# Mutating an antibody Fv against a Flavobacteriaceae N-acetyltransferase

This site on an N-acetyltransferase from Flavobacteriaceae posed a mixed chemical problem. Glutamates lay close to hydrophobic side chains and polar loops, so a binder had to cover greasy surface without stranding charges or hydrogen-bonding groups.

Target sequence: MKVSVEKNLERRRYETEVNGYTAFIEYIKAKNAIYLTHTEVPVQLEGHGVGTAMVKEVLNRLKEEGDKVAPLCPFVAAFIKKNREWVPMVADGYNVG

Starting Fv: VH: EVQLQQSGADLVKPGASVKLSCTASGFSSDGITFHWVKQRPEQGLEWIGRIRPDYGNTKYDPKFQGKATITTDTSSNTAYLQLSSLTSEDTAVYYCASIENINGKLVAYWGQGTSVTVSS VL: DIQMTQSPASLSASVGETVTITCRASGNILSFLAWYQQKQGKSPQLLVYSTSNLADGVPSRFSGSGSGTQYSLKINSLQPEDFGSYYCQHSFSAPSTFGGGTKLEIK

A model of the two together, with the target as the first chain:
């Protein structure tokens, strides 16, 4: 499953809109990494895999842009821990276990 | 009670532009998402696009890119649909609509429709 | 972008009959599908949202079902007031496209 993700520069988050509800991942741009700090999936979108699809699309976009990720958000960290192909994107000094 | 009141019918010439309005009243304090829908005579519904209340975020069907421009005036709770370079294909009724979640149930509000006739 | 294919385009049925209208999405819409009724000269009215939830005031003879890419609206025991046009619409993503519509005529 694939969702459309847009970067909201004003709110400093990646967003996906499904059925009129917005799920998002907040970020902070640091010198050597993109910190993914908080993930929110509205209750109305739970149970559909929207959160997981959004994380995957955000990571794809960051990979294409040459960025490394600090997965400070537990949801993102858990995703990478389960999907080890993304581990090379984790910035130095961080790990997902 | 939420109501969507649309502007009156328009008769316009090919090549001109028209700007339709849709004013919301009776909704809660946070503003609403306005959708615009086209219906040509004796034909189906076509989604044009929508504008969200936060900073005017818009999305359009690619078929209407360059034809339609959706804007809002938050002080008057009004959305606008501007149609440019009008042709006979733009002759239609145009609806505005809003889908609201009230206590976990969806409610759809539709304006009465605005008839646009493009004639030579 | 997701396209909705609705069938049949037109349908005639008698009062008391049961009819089914179908919509196929060109991709998975995760059950984010609505059904609208439009009577001639009037604005559309929401019948069903999220596949199977009846909007307030909609008679229980209407029901929606489906998942993935295949969805249906069923009208049991047709009444004279049920004639008109019916449209599905997905809301999974923009553009939130409509099906082509079904004109229901009652005899």
């Amino acid at each position: 499953m694939k969702v459309s993700v847009e970067k909201n520069l004003e709110r400093r988050r990646y967003e996906t809109e499904v059925n009129g509800y917005t799920a998002f991942i907040e970020y902070i741009k640091a010198k050597n990494a993109i910190y993914l700090t908080h993930t929110e999936v509205p209750v109305q979108l739970e149970g559909h895999g929207v959160g997981t699809a959004m994380v995957k699309e955000v990571l794809n976009r960051l990979k294409e842009e040459g960025d490394k990720v600090a997965p400070l958000c537990p949801f993102v960290a858990a995703f990478i821990k389960k999907n080890r192909e993304w581990v090379p994107m984790v910035a130095d000094g961080y790990n997902v276990g | 009670e939420v109501q969507l009141q649309q502007s009156g019918a328009d008769l316009v010439k090919p090549g001109a532009s028209v700007k339709l309005s849709c004013t919301a009243s009776g909704f809660s304090s946070d503003g609403i998402t306005f959708h615009w829908v086209k219906q040509r005579p004796e034909q189906g519904l076509e989604w044009i696009g929508r504008i969200r209340p936060d900073y005017g975020n818009t999305k359009y069907d690619p078929k209407f890119q360059g034809k339609a421009t959706i804007t809002t005036d938050t002080s008057s709770n009004t959305a606008y649909l501007q149609l440019s370079s009008l042709t006979s294909e733009d002759t239609a009724v145009y609806y505005c609509a809003s889908i609201e979640n009230i206590n976990g149930k969806l409610v759809a509000y539709w304006g009465q429709g605005t008839s646009v006739t493009v004639s030579s | 972008d997701i396209q909705m294919t609705q069938s049949p385009a037109s349908l005639s049925a008698s009062v008391g009959e049961t009819v089914t209208i179908t919509c196929r999405a060109s991709g998975n819409i995760l059950s984010f599908l609505a059904w609208y009724q439009q009577k001639q000269g009037k604005s559309p009215q929401l019948l069903v949202y999220s596949t199977s939830n009846l909007a307030d005031g909609v008679p229980s003879r209407f029901s929606g079902s489906g998942s993935g890419t295949q969805y249906s609206l069923k009208i049991n025991s047709l009444q004279p007031e049920d004639f008109g046009s019916y449209y599905c619409q997905h809301s999974f993503s923009a553009p939130s496209t409509f099906g082509g519509g079904t004109k229901l005529e009652i005899k």

All structures and binding effects were computed, not measured. Numbering runs sequentially along each chain, and binder residues are marked VH or VL.

In the starting design, the first running best, VH Arg50 and Arg52 formed salt bridges with target Glu17, as did VH Lys59 with target Glu6. VL Leu30, Phe32 and Phe92 supplied packing, and VL Ser91 hydrogen-bonded to target Asn19.

Step 1. As a result of VH leucine 106 to isoleucine and VL phenylalanine 32 to leucine, much predicted affinity was lost. VH Leu106 had made no lasting contact, whereas the VL Phe32 ring had rested against target Val18, Asn19, Leu45 and His48. The variant could not be placed reliably, perhaps because leucine lacks that broad, flat face.

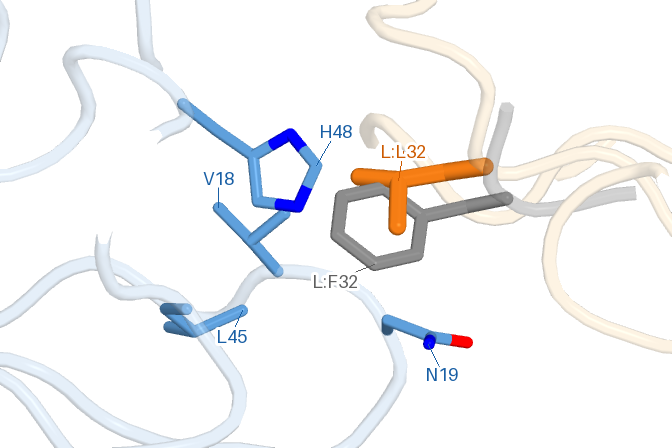
VL phenylalanine 32 to leucine, with the old side chain gray, the new one orange, and target Val18, Asn19, Leu45 and His48 blue. These views use one predicted model apiece and draw its polar contacts as dashes; some don't hold up in repeat predictions, and the text doesn't count them.

Step 2. When introduced into this binder, VH aspartate 54 to glutamate and VL phenylalanine 32 to histidine severely impaired predicted binding. No dependable complex emerged. Since VH Asp54 had no stable partner, suspicion fell on VL His32, which kept a ring, but a smaller and more polar one.

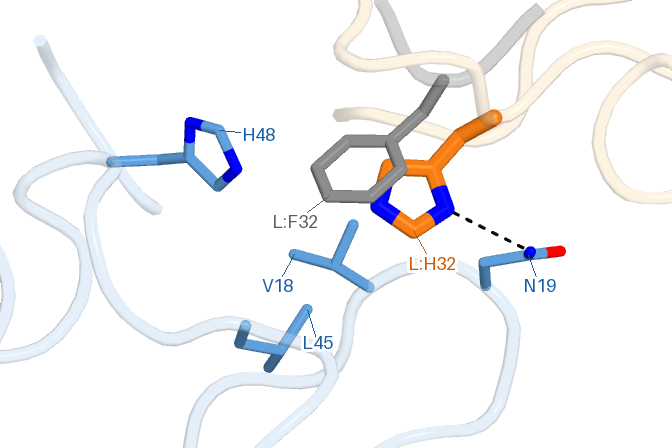
VL phenylalanine 32 to histidine, beside target Val18, Asn19, Leu45 and His48.

Step 3. With VH glycine 31 to aspartate and VH aspartate 54 to serine introduced, computed affinity held steady. VH position 31 stayed out of contact, and VH Ser54 only grazed target Arg11, suggesting that both were peripheral. Neither mutation was kept.

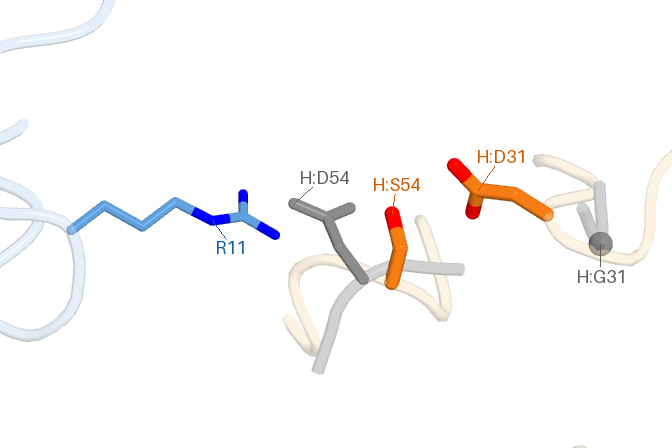
VH aspartate 54 to serine and glycine 31 to aspartate, with target Arg11.

Step 4. The variant with VH asparagine 101 to arginine and VL leucine 30 to phenylalanine was predicted to bind worse. The asparagine had brushed target Tyr21, and the leucine had leaned on target Met1. Both replacements were bulkier, but without a trustworthy structure, crowding remained a guess.

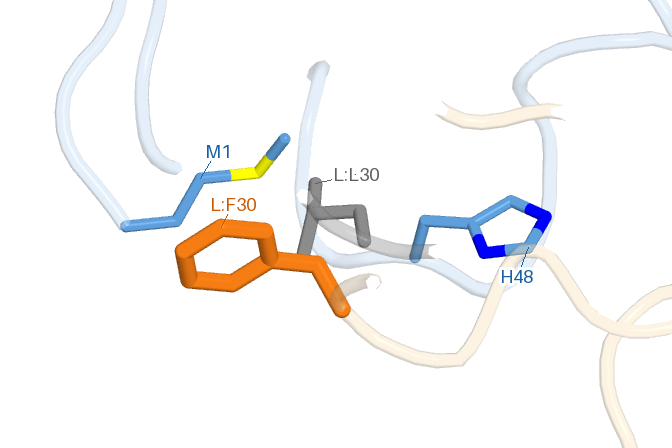
VL leucine 30 to phenylalanine, near target Met1 and His48.

Step 5. As a result of VH arginine 50 to lysine and VH asparagine 101 to tryptophan, modelled affinity dropped sharply. The new contacts were unresolved. Lysine kept the charge that had paired with target Glu17 but lacked arginine's forked hydrogen-bonding group, while tryptophan may have been too large beside target Tyr21.

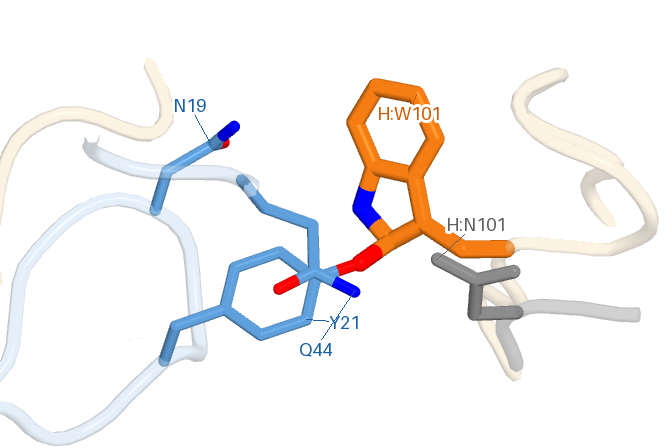
VH asparagine 101 to tryptophan, with target Asn19, Tyr21 and Gln44.

Step 6. Introduced together, VH arginine 52 to tyrosine and VH tyrosine 55 to tryptophan impaired predicted binding. VH Arg52 had paired with target Glu17 and hydrogen-bonded to target Thr22, while VH Tyr55 had skimmed target Asn8 and Arg11. The variant's placement was uncertain, but losing the positive charge was a plausible cause.

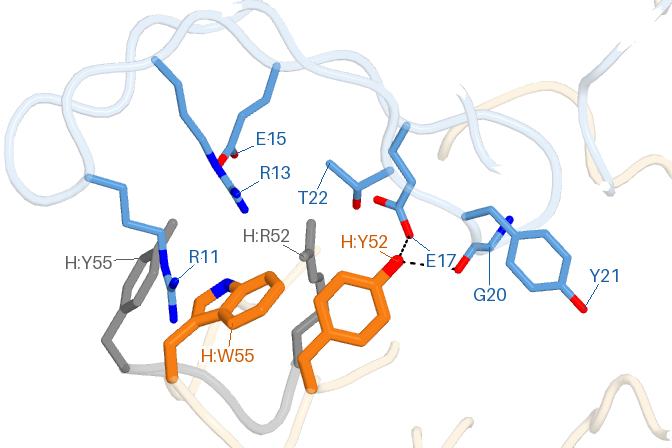
VH arginine 52 to tyrosine and tyrosine 55 to tryptophan, with target Arg11, Glu15, Glu17 and Thr22.

Step 7. With VH lysine 59 to tyrosine and VL serine 91 to threonine introduced, computed affinity fell. No reliable geometry was obtained. Tyrosine could not replace the salt bridge to target Glu6, whereas threonine retained a hydroxyl to offer target Asn19, making the VH mutation the likelier cause.

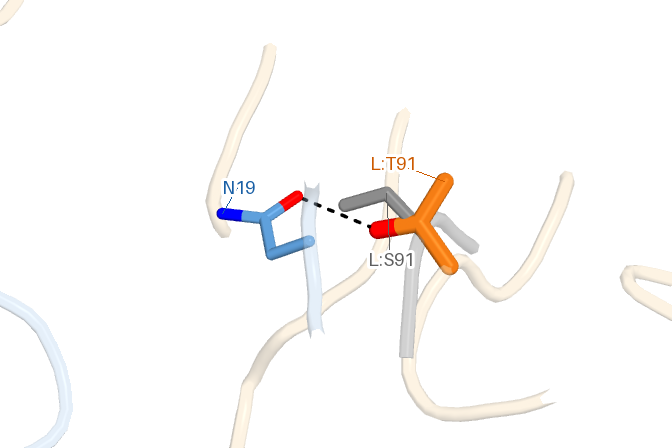
VL serine 91 to threonine, beside target Asn19.

Step 8. The variant combining VH arginine 52 to histidine, lysine 59 to asparagine and asparagine 101 to serine with VL phenylalanine 92 to tyrosine was predicted to bind far worse. It found no convincing orientation. It had given up cationic partners of target Glu17 and Glu6 and added a hydroxyl to the ring against target Val18, and these effects could not be separated.

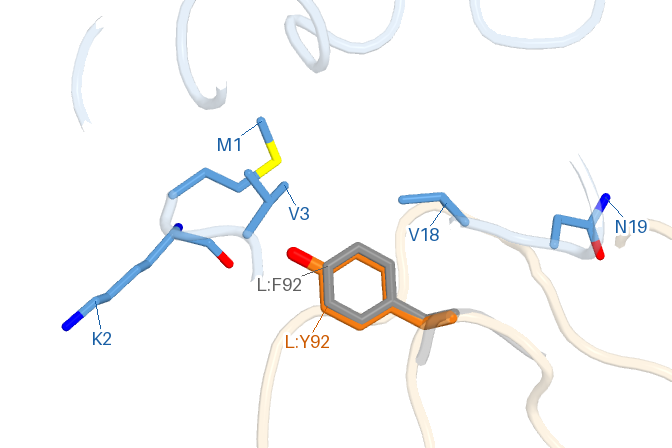
VL phenylalanine 92 to tyrosine, laid onto the earlier design's pose, with target Met1, Lys2, Val3, Val18 and Asn19.

Step 9. As a result of VH asparagine 101 to tryptophan and VL phenylalanine 32 to glutamine, a great deal of predicted affinity was lost. The complex was too uncertain to read. A flexible amide probably covered target Val18 and Leu45 poorly, although the tryptophan could also have contributed.

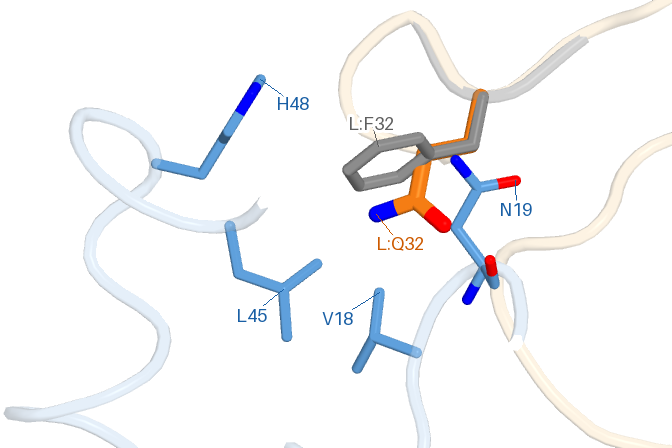
VL phenylalanine 32 to glutamine, laid onto the earlier design's pose, with target Val18, Asn19, Leu45 and His48.

Step 10. When introduced into this binder, VH threonine 33 to isoleucine, arginine 52 to lysine and tyrosine 55 to asparagine, plus VL phenylalanine 92 to valine, impaired modelled binding. Of the old residues, only VH Arg52 and VL Phe92 had made firm contacts. Their shorter replacements may have fallen short of target Glu17 and Val18, though no dependable structure showed this.

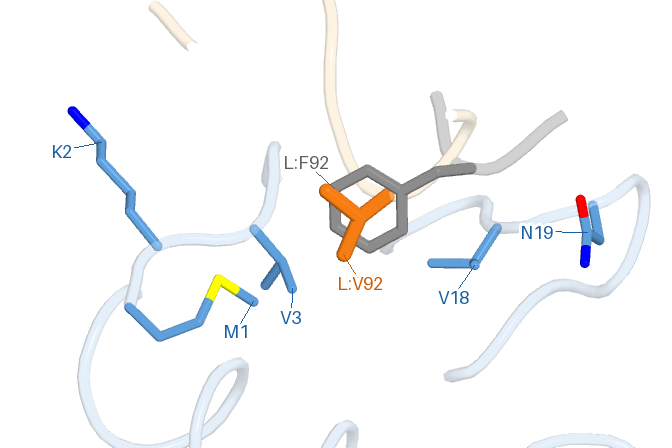
VL phenylalanine 92 to valine, with target Met1, Lys2, Val3, Val18 and Asn19.

Step 11. With VH leucine 106 to glutamine and VL serine 91 to threonine introduced, predicted affinity rose, and this variant became the running best. VL Thr91 preserved serine's packing and hydrogen bonds with target Asn19. VH Gln106 lightly reached target Asn19 and Tyr21, where an amide plausibly suited the polar groups. Elsewhere, VH Arg52 gained a salt bridge to target Glu15, and VH Lys59 and Asn101 settled against target Glu6 and Tyr21, respectively. Neither mutation could be credited alone.

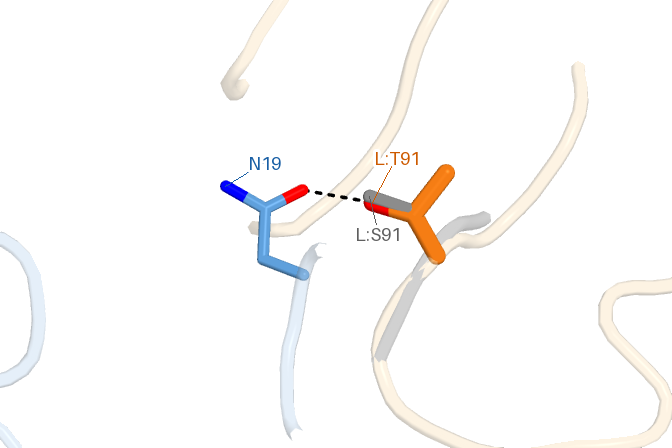
VL serine 91 to threonine, with target Asn19.

Step 12. The variant with VL serine 93 to asparagine and VL alanine 94 to proline was predicted to bind better and became the running best. The serine had merely brushed target Glu17. VL Asn93 fitted against target Val3 and Ser4 and hydrogen-bonded to target Thr16 and the backbone of target Ser4 and Glu17, as suits an amide that both donates and accepts. VL Pro94 added packing against target Glu17 and may have stiffened its loop. VL Phe32 also reached target Val50, and VL Phe92 target Lys2, although the bridge to target Glu15 and the packing against target Glu6 lapsed.

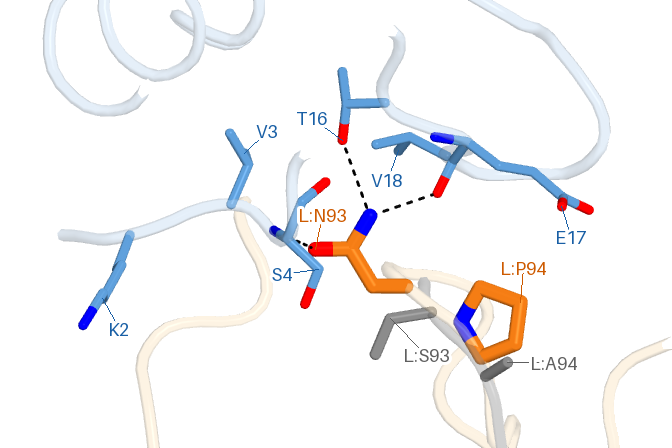
VL serine 93 to asparagine and alanine 94 to proline, with target Val3, Ser4, Thr16 and Glu17.

Step 13. As a result of VH proline 53 to alanine and VL leucine 30 to isoleucine, computed affinity was neither gained nor lost. VL Leu30 by now touched target Met1, His48 and Val50, but isoleucine kept only the first, and VL Phe32 also lost target Val50. VH position 53 remained out of contact, while a new hydrogen bond from VH Arg52 to the target Gly20 backbone perhaps compensated. The pair was not kept.

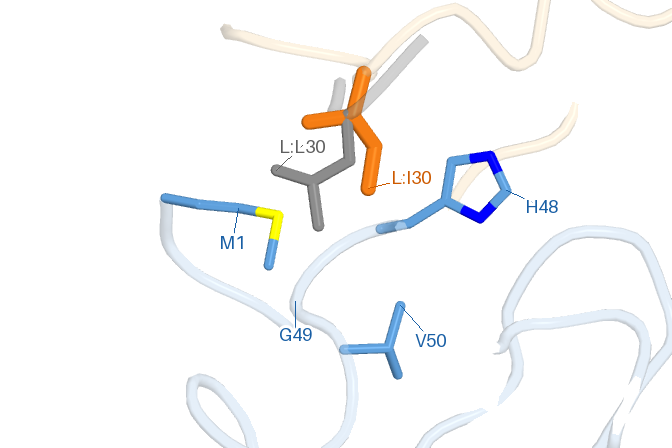
VL leucine 30 to isoleucine, with target Met1, His48, Gly49 and Val50.

Step 14. Introduced together, VL leucine 30 to phenylalanine, serine 31 to aspartate, threonine 91 to isoleucine and proline 94 to alanine greatly impaired predicted binding. VL positions 30 and 31 lost touch with target His48. VL Ile91, lacking a hydroxyl, kept its packing and backbone bond with target Asn19 but lost the other hydrogen bond, and VL Ala94 left target Glu17 uncovered. The binder shifted, and VH Arg52 traded its salt bridge with target Glu17 for one with target Glu15.

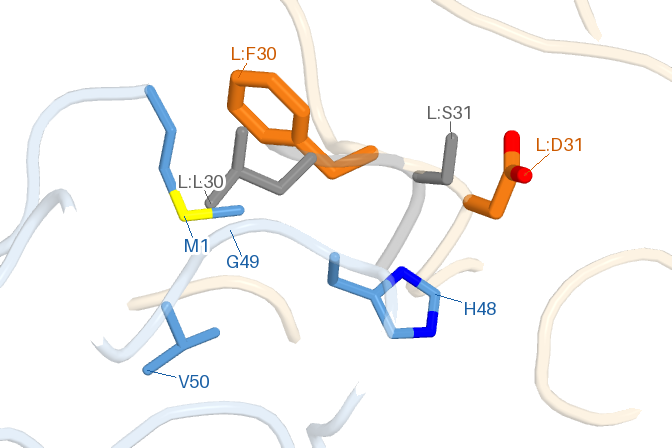
VL leucine 30 to phenylalanine and serine 31 to aspartate, with target Met1, His48 and Val50.

Step 15. With VH serine 28 to threonine and VH aspartate 54 to lysine introduced, modelled affinity held steady. Neither new residue engaged the target. Losing a glancing contact between VH Asp54 and target Arg11, and another contact between VL Phe92 and target Lys2, apparently mattered little. The running best stood.

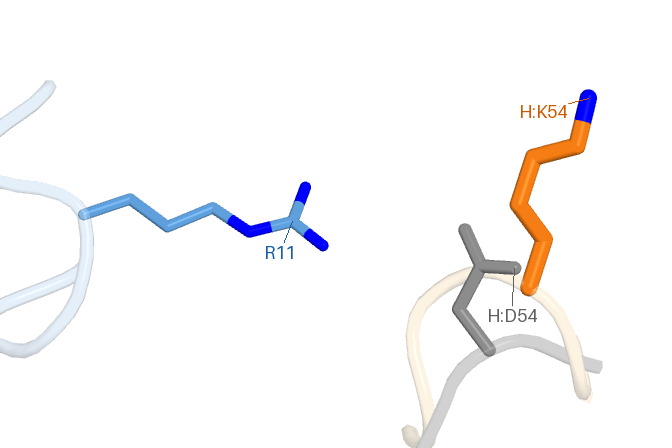
VH aspartate 54 to lysine, with target Arg11.

Step 16. The variant with VH aspartate 54 to lysine and tyrosine 55 to asparagine, plus VL leucine 30 to isoleucine and serine 31 to glycine, was predicted to bind better and became the running best. Both VH positions let go of target Arg11. VL Ile30 held target Met1 and His48 but not Val50, VL Gly31 made no stable contact, and VL Phe32 lost target Leu45 and Val50. These losses did not explain the gain, which may have come from new hydrogen bonds joining VH Arg52 to the target Gly20 backbone and the VL Phe92 backbone to that of target Asn19.

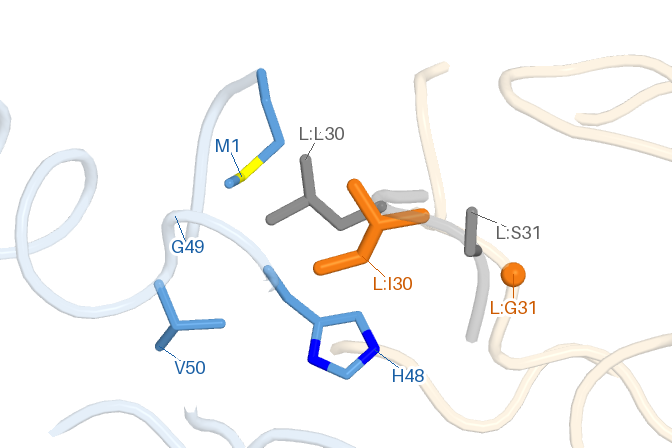
VL leucine 30 to isoleucine and serine 31 to glycine, with target Met1, His48 and Val50.

Step 17. As a result of VH arginine 50 to lysine and asparagine 55 to glutamine, with VL serine 50 to asparagine and phenylalanine 92 to serine, much predicted affinity was lost. VH Lys50 still paired with target Glu17, VH Gln55 stayed clear, and VL Asn50 gained a hydrogen bond to target Asn19. The likeliest cause was therefore VL Ser92, which surrendered the ring's packing against target Met1, Lys2, Val3 and Val18, along with the backbone bond to target Asn19.

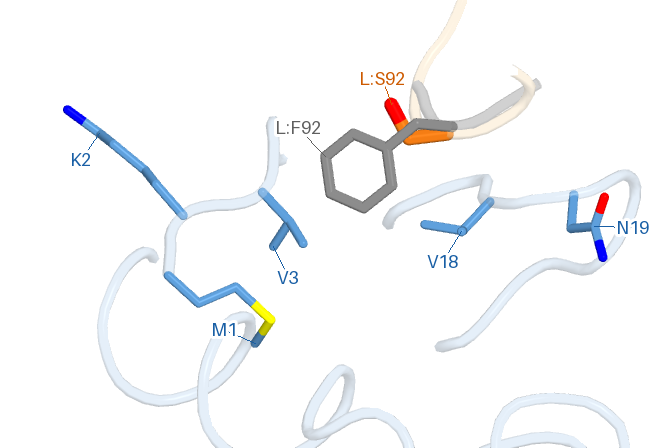
VL phenylalanine 92 to serine, with target Met1, Lys2, Val3, Val18 and Asn19.

The overall best design came from step 16 and carried the mutations of steps 11, 12 and 16. It was predicted to bind far better than the start, with a confidently modelled interface.

Final Fv: VH: EVQLQQSGADLVKPGASVKLSCTASGFSSDGITFHWVKQRPEQGLEWIGRIRPKNGNTKYDPKFQGKATITTDTSSNTAYLQLSSLTSEDTAVYYCASIENINGKQVAYWGQGTSVTVSS VL: DIQMTQSPASLSASVGETVTITCRASGNIIGFLAWYQQKQGKSPQLLVYSTSNLADGVPSRFSGSGSGTQYSLKINSLQPEDFGSYYCQHTFNPPSTFGGGTKLEIK

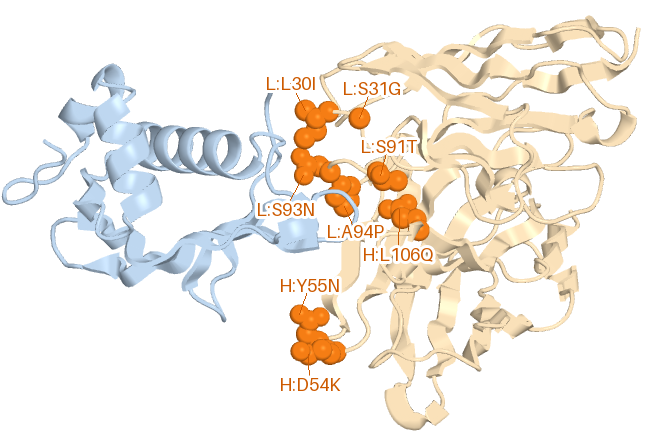
The whole final complex, with the target pale blue, the binder pale orange and side chains differing from the start as orange spheres.

The predictions favored positive charges facing the target's acidic strands, with VH Arg50 and Arg52 at target Glu17 and VH Lys59 at target Glu6. Over the hydrophobic surface around target Met1 and Val18, they favored phenylalanines at VL 32 and 92 and an aliphatic residue at VL 30. Compact polar side chains completed the interface: VL Thr91 at target Asn19, VH Asn101 at target Tyr21, and VL Asn93 along the target backbone, with VL Pro94 packing beside it.

The predictions disfavored variants that replaced either phenylalanine, removed those positive charges, put large residues at VH 101 or VL 30, or dropped the hydroxyl at VL 91. Because mutations always came in groups, each of these preferences remained an inference.